# Mutations in a nanobody directed at the TropA carrier domain

The target is the carrier domain of 3-methylorcinaldehyde synthase TropA from *Talaromyces stipitatus*.

Target sequence: NPKLDVLPKLITILADLVGLEPEEITINSELADIGVDSLMAMEVVTEIERVFSCSVPLDDVADVTTMSQLVRVVESIV

Starting nanobody, numbered sequentially along the chain: QVQLVESGGGLVQPGGSLRLSCAASGFEIDDYLMIWVRQAPGKGPEWIAYIIGDRSRQRDDSTKGRFTISRDNAKNTLYLQMTSLKPEDTALYYCARGSGRGFSKLYRGPGTQVTVSS

Computed backbone of the complex, before any changes:
């Protein structure tokens, strides 16, 4: 199930980049609250493209503020 | 009022070079994430390079080291230096500004056309 694979992989990517344990990030996490600023956001996009072997449209991630929104964008691409 | 105006595009032969400019007004470009994006006919937008603070990155898988982003803060202008141009680089190129928070909405200019054809 592609949806089941997306969330765990995104949690791993984000936890590594922001320096948190995976259990500190949930589907409802606010990305800014866990440390995702503009620079980190581009690092996240870069890692998503590498891990999922995809191209992330920047317009699709505009206005993303939560993990659930990020999951939905990635699910629409993979 | 935030404005971004791209220039420097045009028709160029394969192997040629272009420098694209993005003149910004209404904000200071060194305070924000700045991105070059391209959109080829029939394809979705593809980020090419970004710069924020003293970090920059060019997209290696599609540009293979041929494109370099830079900025001139005194002129409030973003640049994309393009070399060894290929027909697959044909696209509308535009710059965009992030808002400084996460995946905030991008403000973009109208773009400048780059056409690489023999």
């Amino acid at each position: 199930n592609p949806k089941l694979d997306v969330l765990p992989k995104l949690i791993t990517i984000l936890a590594d980049l922001v320096g948190l344990e995976p259990e500190e990030i949930t589907i409802n996490s606010e990305l800014a609250d866990i440390g995702v600023d503009s620079l980190m956001a581009m690092e996240v996009v870069t890692e998503i493209e590498r891990v999922f072997s995809c191209s992330v449209p920047l317009d699709d991630v505009a206005d993303v503020t939560t993990m659930s929104q990020l999951v939905r964008v990635v699910e629409s691409i993979v | 009022q935030v404005q971004l105006v791209e220039s420097g595009g045009g028709l160029v032969q394969p192997g040629g070079s272009l420098r694209l400019s993005c003149a910004a007004s209404g904000f200071e470009i060194d305070d924000y994430l700045m991105i070059w994006v391209r959109q080829a006919p029939g394809k979705g937008p593809e980020w090419i390079a970004y710069i924020i603070g003293d970090r920059s990155r060019q997209r290696d898988d599609s540009t293979k080291g041929r494109f370099t982003i830079s900025r001139d803060n005194a002129k409030n202008t973003l640049y994309l230096q393009m070399t060894s141009l290929k027909p697959e680089d044909t696209a509308l190129y535009y710059c965009a500004r992030g808002s400084g928070r996460g995946f905030s909405k991008l403000y973009r200019g109208p773009g400048t056309q780059v056409t690489v054809s023999s």

All structures and changes in binding described here are computed from modelled interfaces, not measured.

## Glycine 102 to serine

Mutating glycine 102 to serine in the binder's CDR3 leaves the prediction essentially unchanged. Neither the starting design nor this variant can be placed reliably on the target, so there are no contacts to compare. Gly102 stays.

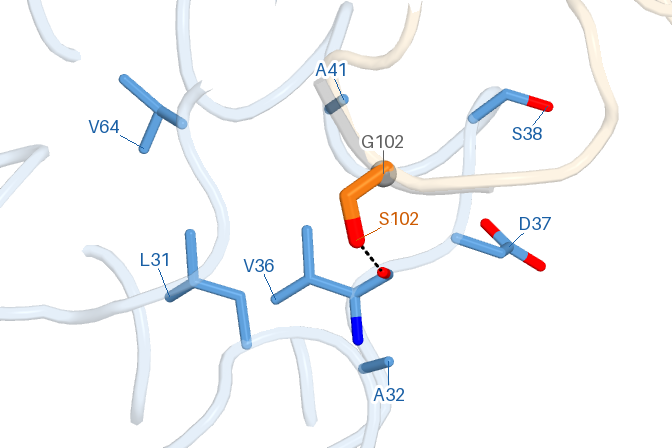
Glycine 102 to serine, with the old residue in gray, the new one in orange and target residues, including Val36, Asp37 and Ser38, in blue. These views use one predicted model apiece and draw its polar contacts as dashes; the description keeps to bonds found in a majority of the models.

## Isoleucine 52 to lysine

The CDR2 mutation of isoleucine 52 to lysine is expected to enhance affinity. The binder, previously without a dependable position, now adopts one in which Lys52 hydrogen-bonds to target Ser38 and lies against target Leu39. Lysine plausibly suits this mixed surface because its hydrocarbon stem can cover a leucine while its amino group offers a hydrogen bond, which an isoleucine side chain cannot do. This variant becomes the best design so far.

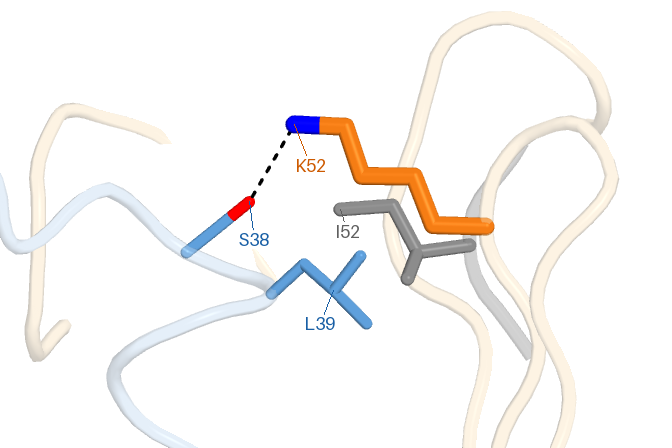
Isoleucine 52 to lysine, beside target Ser38 and Leu39.

## Phenylalanine 103 to tyrosine

With phenylalanine 103 changed to tyrosine in CDR3, the binder comes out far behind in the prediction. Phe103 occupies a hydrophobic pocket formed by target Leu31, Ala41, Val44, Val45, Val61, Val64 and Leu70, whereas the tyrosine variant has no well-defined binding mode. The added hydroxyl probably crowds the pocket or would be buried without a polar partner. Phe103 is retained.

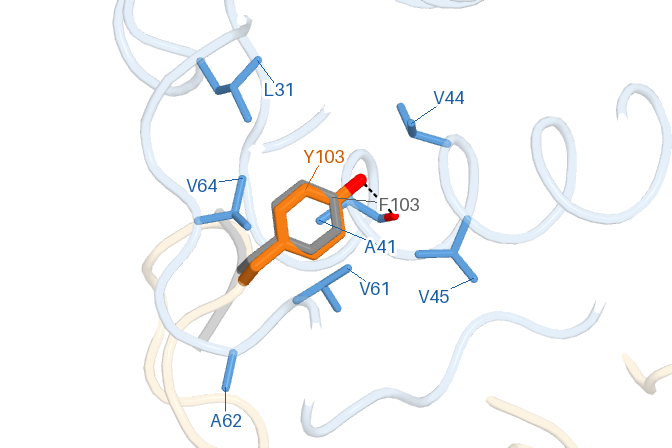
Phenylalanine 103 to tyrosine, among target residues including Leu31, Ala41, Val44 and Val61.

## Aspartate 54 to serine, arginine 57 to isoleucine and phenylalanine 103 to leucine

Combining aspartate 54 to serine, arginine 57 to isoleucine and phenylalanine 103 to leucine is expected to reduce affinity sharply. In the best design so far, CDR2 residue Asp54 makes no consistent contact, nearby Arg57 rests on target Thr46, and Phe103 fills the pocket. The variant no longer docks convincingly. Losing the ring or the arginine could be responsible, but their effects cannot be separated here, and all three mutations are dropped.

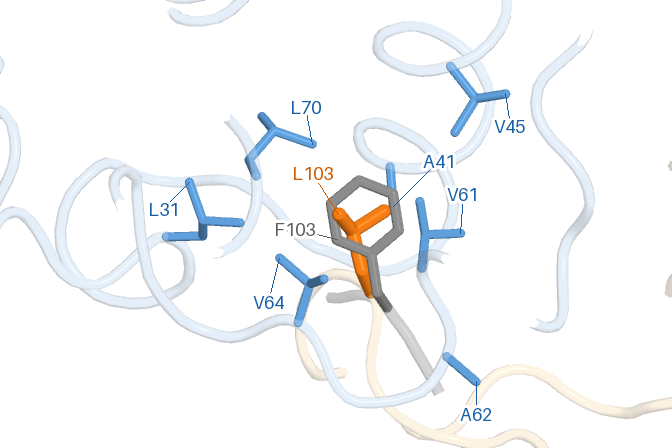
Phenylalanine 103 to leucine, with target residues including Leu31, Val45, Val64 and Leu70.

## Arginine 55 to tyrosine, glycine 100 to proline and serine 104 to glycine

The variant carrying arginine 55 to tyrosine, glycine 100 to proline and serine 104 to glycine comes out ahead in the prediction. In CDR2, Arg55 contacts target Leu39 and forms a salt bridge with target Glu43. Tyr55 keeps the Leu39 contact and trades the salt bridge for packing and a hydrogen bond with the same glutamate.

In CDR3, Gly100 only grazes target Ser38, and Pro100 has no lasting contact, although it may stiffen the loop. Ser104 scarcely reaches target Ala62, but Gly104 forms a backbone-to-backbone hydrogen bond with it, perhaps because glycine allows a more favorable main-chain geometry. No one mutation can be credited, and all three enter the best design so far.

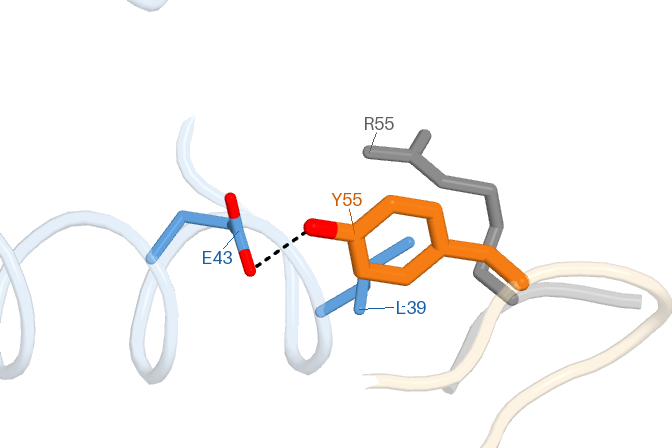
Arginine 55 to tyrosine, beside target Leu39 and Glu43.

## Phenylalanine 103 to leucine

On its own, phenylalanine 103 to leucine is expected to reduce affinity. The ring contacts target Leu31, Ala41, Val44, Val45, Val61 and Val64, while Leu103 instead meets target Met42 and Leu58. The smaller side chain appears to sit at the rim of the pocket, suggesting that hydrophobicity alone is not enough. The mutation is not kept.

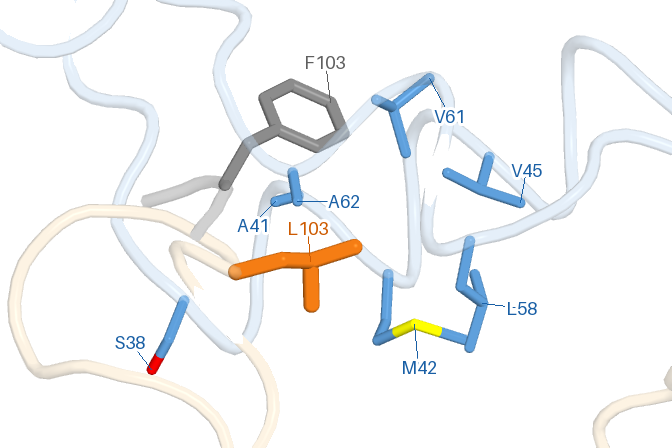
Phenylalanine 103 to leucine, with target residues including Ala41, Met42, Leu58 and Val61.

## Aspartate 54 to serine

Aspartate 54 to serine comes out about level with the best design so far in the prediction. Neither residue engages the target consistently, so the charge seems to matter little, and Asp54 remains. The result also suggests that this mutation is not the main liability in the earlier triple variant containing it.

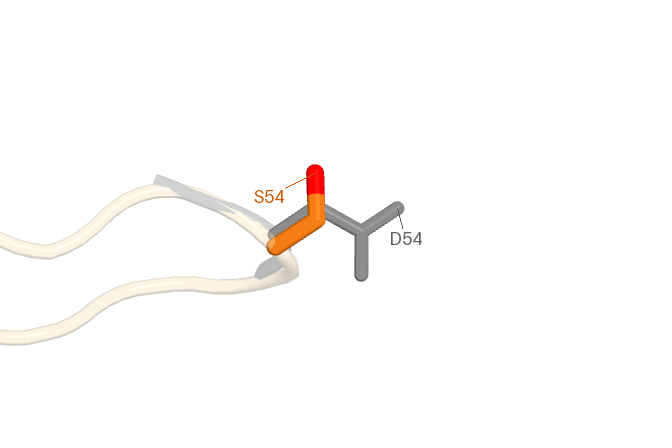
Aspartate 54 to serine, with no target residue near enough to show.

## Arginine 57 to threonine

Changing arginine 57 to threonine puts the binder behind in the prediction. In the best design so far, Arg57 forms a salt bridge with target Glu43 as well as leaning on target Thr46. Thr57 maintains neither contact, presumably because it is uncharged and too short to reach the helix. Arg57 is retained.

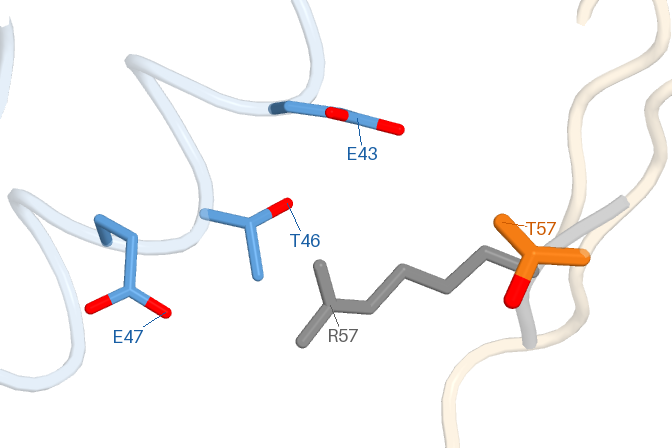
Arginine 57 to threonine, near target Glu43, Thr46 and Glu47.

## Tyrosine 50 to valine

Tyrosine 50 to valine, in CDR2, is expected to reduce affinity greatly. Tyr50 lies across target Leu39, Met42 and Glu43 and hydrogen-bonds to Glu43 and Thr46, matching both the nonpolar and polar parts of this helix face. With valine, the binder's placement becomes uncertain, probably because both the broad ring and its hydroxyl are gone. The variant is set aside.

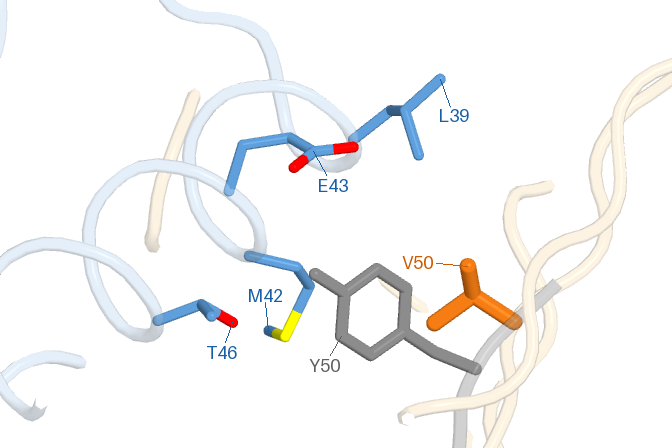
Tyrosine 50 to valine, with target Leu39, Met42, Glu43 and Thr46.

## Serine 99 to arginine

The CDR3 variant serine 99 to arginine comes out behind in the prediction. Ser99 only brushes target Ser38, whereas Arg99 makes a backbone hydrogen bond to it. Binder Gly102 also gains a main-chain hydrogen bond with target Val36, but binder Leu106 loses its contact with target Leu58. The loop seems to shift, and the new polar contacts may not repay the lost hydrophobic packing. Ser99 stays.

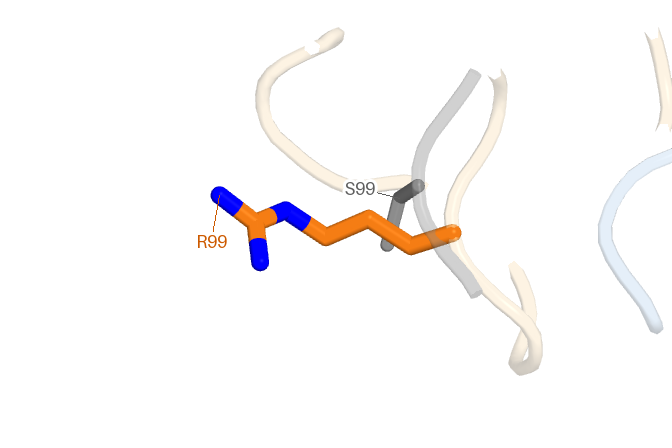
Serine 99 to arginine, with no target residue drawn.

## Tyrosine 50 to arginine

Mutating tyrosine 50 to arginine leaves the binder far behind in the prediction. Although a positive charge might seem suited to target Glu43, no reliable complex emerges. As with valine, the likely cost is the loss of a flat ring over target Leu39 and Met42, together with its well-placed hydroxyl. Tyr50 is kept.

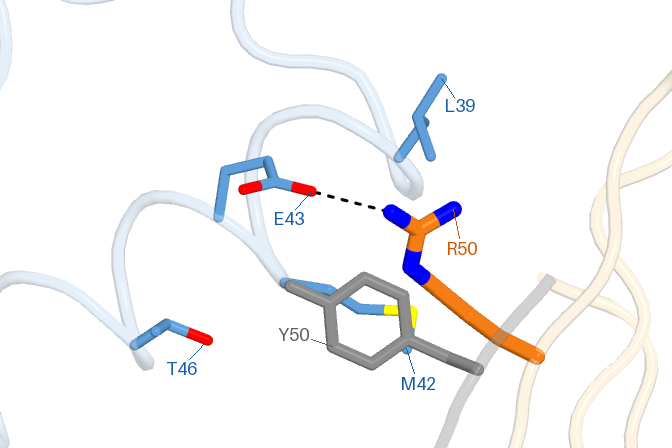
Tyrosine 50 to arginine, with target Leu39, Met42, Glu43 and Thr46.

## Glycine 102 to valine, phenylalanine 103 to histidine and leucine 106 to methionine

Together, glycine 102 to valine, phenylalanine 103 to histidine and leucine 106 to methionine are expected to reduce affinity severely. Before the change, Gly102 skims target Val36, Asp37, Ser38 and Ala41, Phe103 sits in the pocket, and Leu106 touches target Leu58. Afterwards, the binder has no settled orientation. Valine may crowd the loop, and histidine may be too polar for the pocket, but the individual effects are unresolved. None is carried forward.

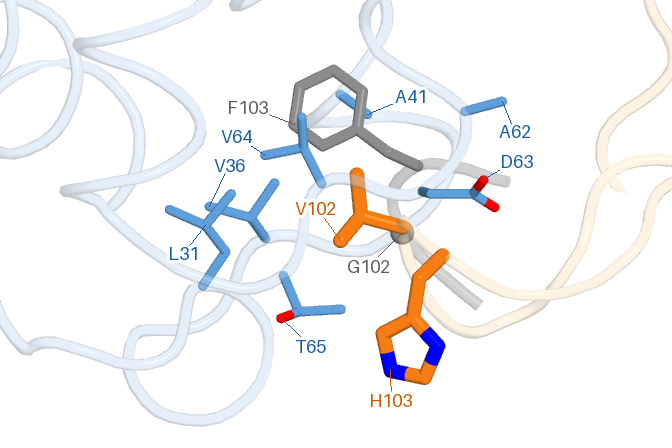
Phenylalanine 103 to histidine and glycine 102 to valine, with target residues including Leu31, Val36, Ala41 and Val64.

## Tyrosine 50 to arginine, arginine 101 to leucine and lysine 105 to tyrosine

A variant with tyrosine 50 to arginine, arginine 101 to leucine and lysine 105 to tyrosine comes out far behind in the prediction. It cannot be positioned with confidence, leaving no counterpart to the Tyr50 contacts, the glancing contact of Arg101 with target Ser38, or the salt bridge from Lys105 to target Asp63. Arg50 alone causes a similarly large setback, so little can be inferred about the two CDR3 mutations. The variant is discarded.

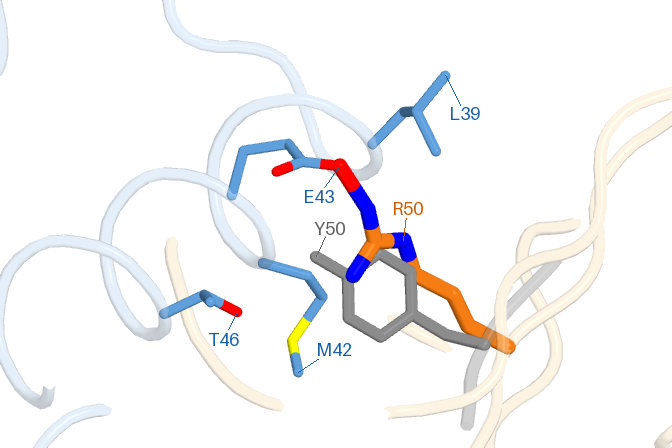
Tyrosine 50 to arginine in the combined variant, near target Leu39, Met42, Glu43 and Thr46.

## Leucine 106 to phenylalanine

In CDR3, leucine 106 to phenylalanine is expected to reduce affinity. Both side chains rest against target Leu58, so the contacts do not explain the difference. The larger, rigid ring may simply fit less well, and Leu106 remains.

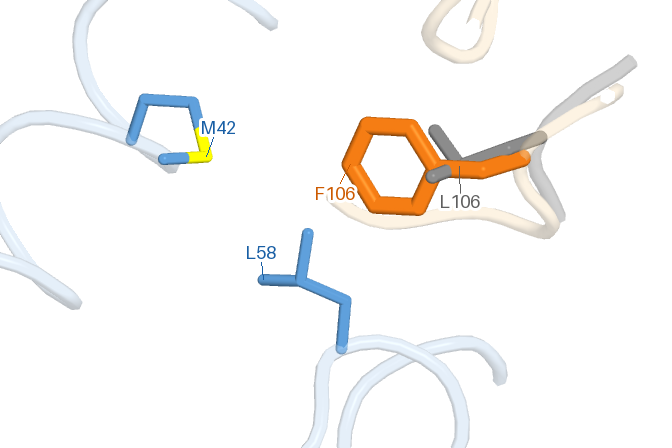
Leucine 106 to phenylalanine, beside target Met42 and Leu58.

## Phenylalanine 103 to isoleucine

Phenylalanine 103 to isoleucine comes out behind in the prediction. Ile103 keeps target Ala41 and picks up Met42, but gives up Leu31 and the valines lining the pocket. Like leucine, it probably lacks the reach and shape of the ring, and it is not adopted.

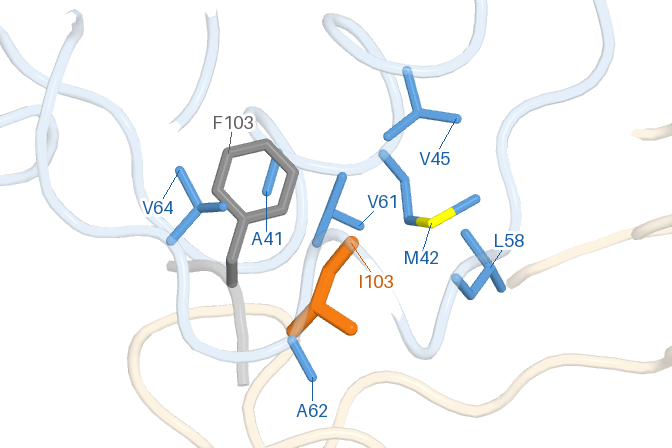
Phenylalanine 103 to isoleucine, with target residues including Ala41, Met42, Val45 and Val61.

## Arginine 101 to asparagine

Predicted affinity is about the same after arginine 101 is changed to asparagine. Either residue makes only marginal contact with target Ser38, suggesting that this CDR3 position needs neither length nor positive charge. The best design so far keeps Arg101.

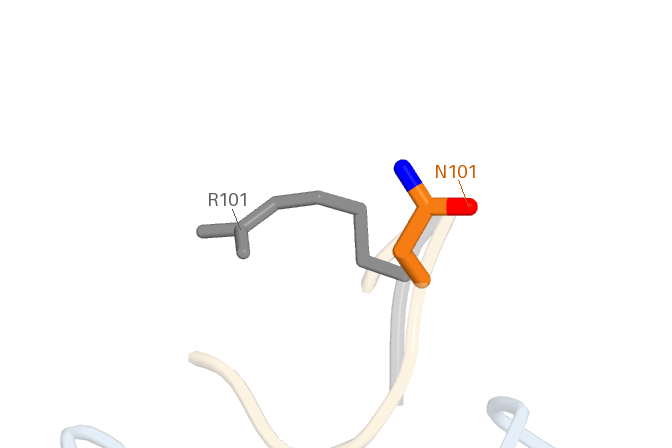
Arginine 101 to asparagine, with no target residue close enough to draw.

## Isoleucine 29 to phenylalanine

The CDR1 mutation of isoleucine 29 to phenylalanine is expected to enhance affinity. Neither residue makes a persistent contact with the target, so the interface offers no direct explanation. One possibility is that the ring improves packing within the nanobody and steadies the binding loops. Phe29 joins the best design so far.

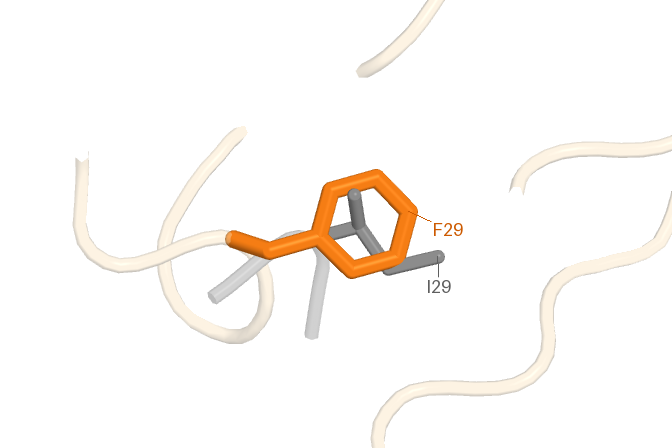
Isoleucine 29 to phenylalanine, with no target residue in range.

## Phenylalanine 103 to isoleucine alongside Phe29

With Phe29 present, phenylalanine 103 to isoleucine comes out far behind in the prediction. Ile103 reaches target Ala41 and Val61 but loses the ring's contacts with Leu31, Val44, Val45 and Val64. An underfilled pocket is again the likely cause, although the contacts do not show why the penalty is larger here. Phe103 stays.

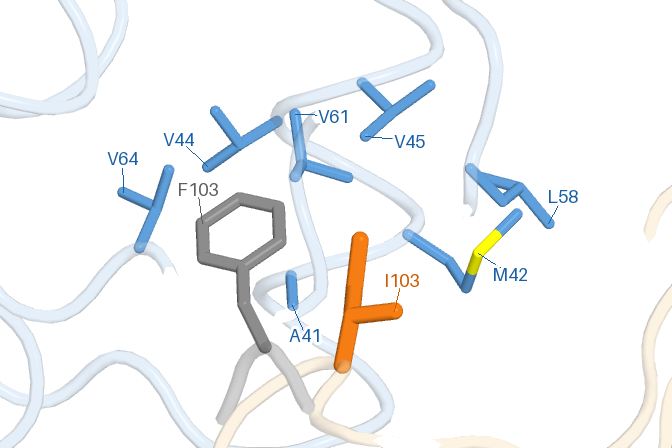
Phenylalanine 103 to isoleucine, with target residues including Ala41, Val44, Val61 and Val64.

## The final design and what the predictions favor

The best design overall carries isoleucine 29 to phenylalanine, isoleucine 52 to lysine, arginine 55 to tyrosine, glycine 100 to proline and serine 104 to glycine. It comes out far ahead of the starting design in the prediction, and its interface is modelled with moderate confidence.

Final sequence: QVQLVESGGGLVQPGGSLRLSCAASGFEFDDYLMIWVRQAPGKGPEWIAYIKGDYSRQRDDSTKGRFTISRDNAKNTLYLQMTSLKPEDTALYYCARGSPRGFGKLYRGPGTQVTVSS

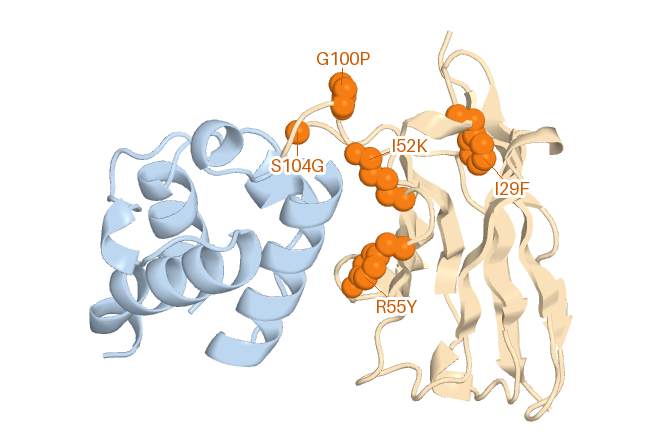
The final complex, with the target in pale blue, the binder in pale orange and side chains that differ from the start as orange spheres.

The predictions favor a nonpolar aromatic ring at binder position 103, seated in the target pocket of Leu31, Ala41, Val44, Val45, Val61 and Val64. Nearby, Gly104 pairs with the backbone of target Ala62, and leucine is preferred to phenylalanine at position 106 against target Leu58.

Along the target helix from Ser38 to Glu49, they favor side chains that combine packing with a polar interaction: tyrosine at binder position 50, lysine at 52 and arginine at 57. Tyr55 fits this pattern, although its effect is never isolated. Binder Leu33, Ile35 and Trp47 cover target Met42, while Trp47 and Arg59 make polar contacts with target Glu49, but these positions are untested. Away from the interface, phenylalanine is favored at position 29, and the single mutations tried at 54 and 101 make little difference.

The changes to avoid, according to the predictions, are a smaller or more polar residue at binder position 103, loss of the Tyr50 ring and hydroxyl, a short uncharged residue at 57, and CDR3 mutations that gain hydrogen bonds at the expense of hydrophobic packing.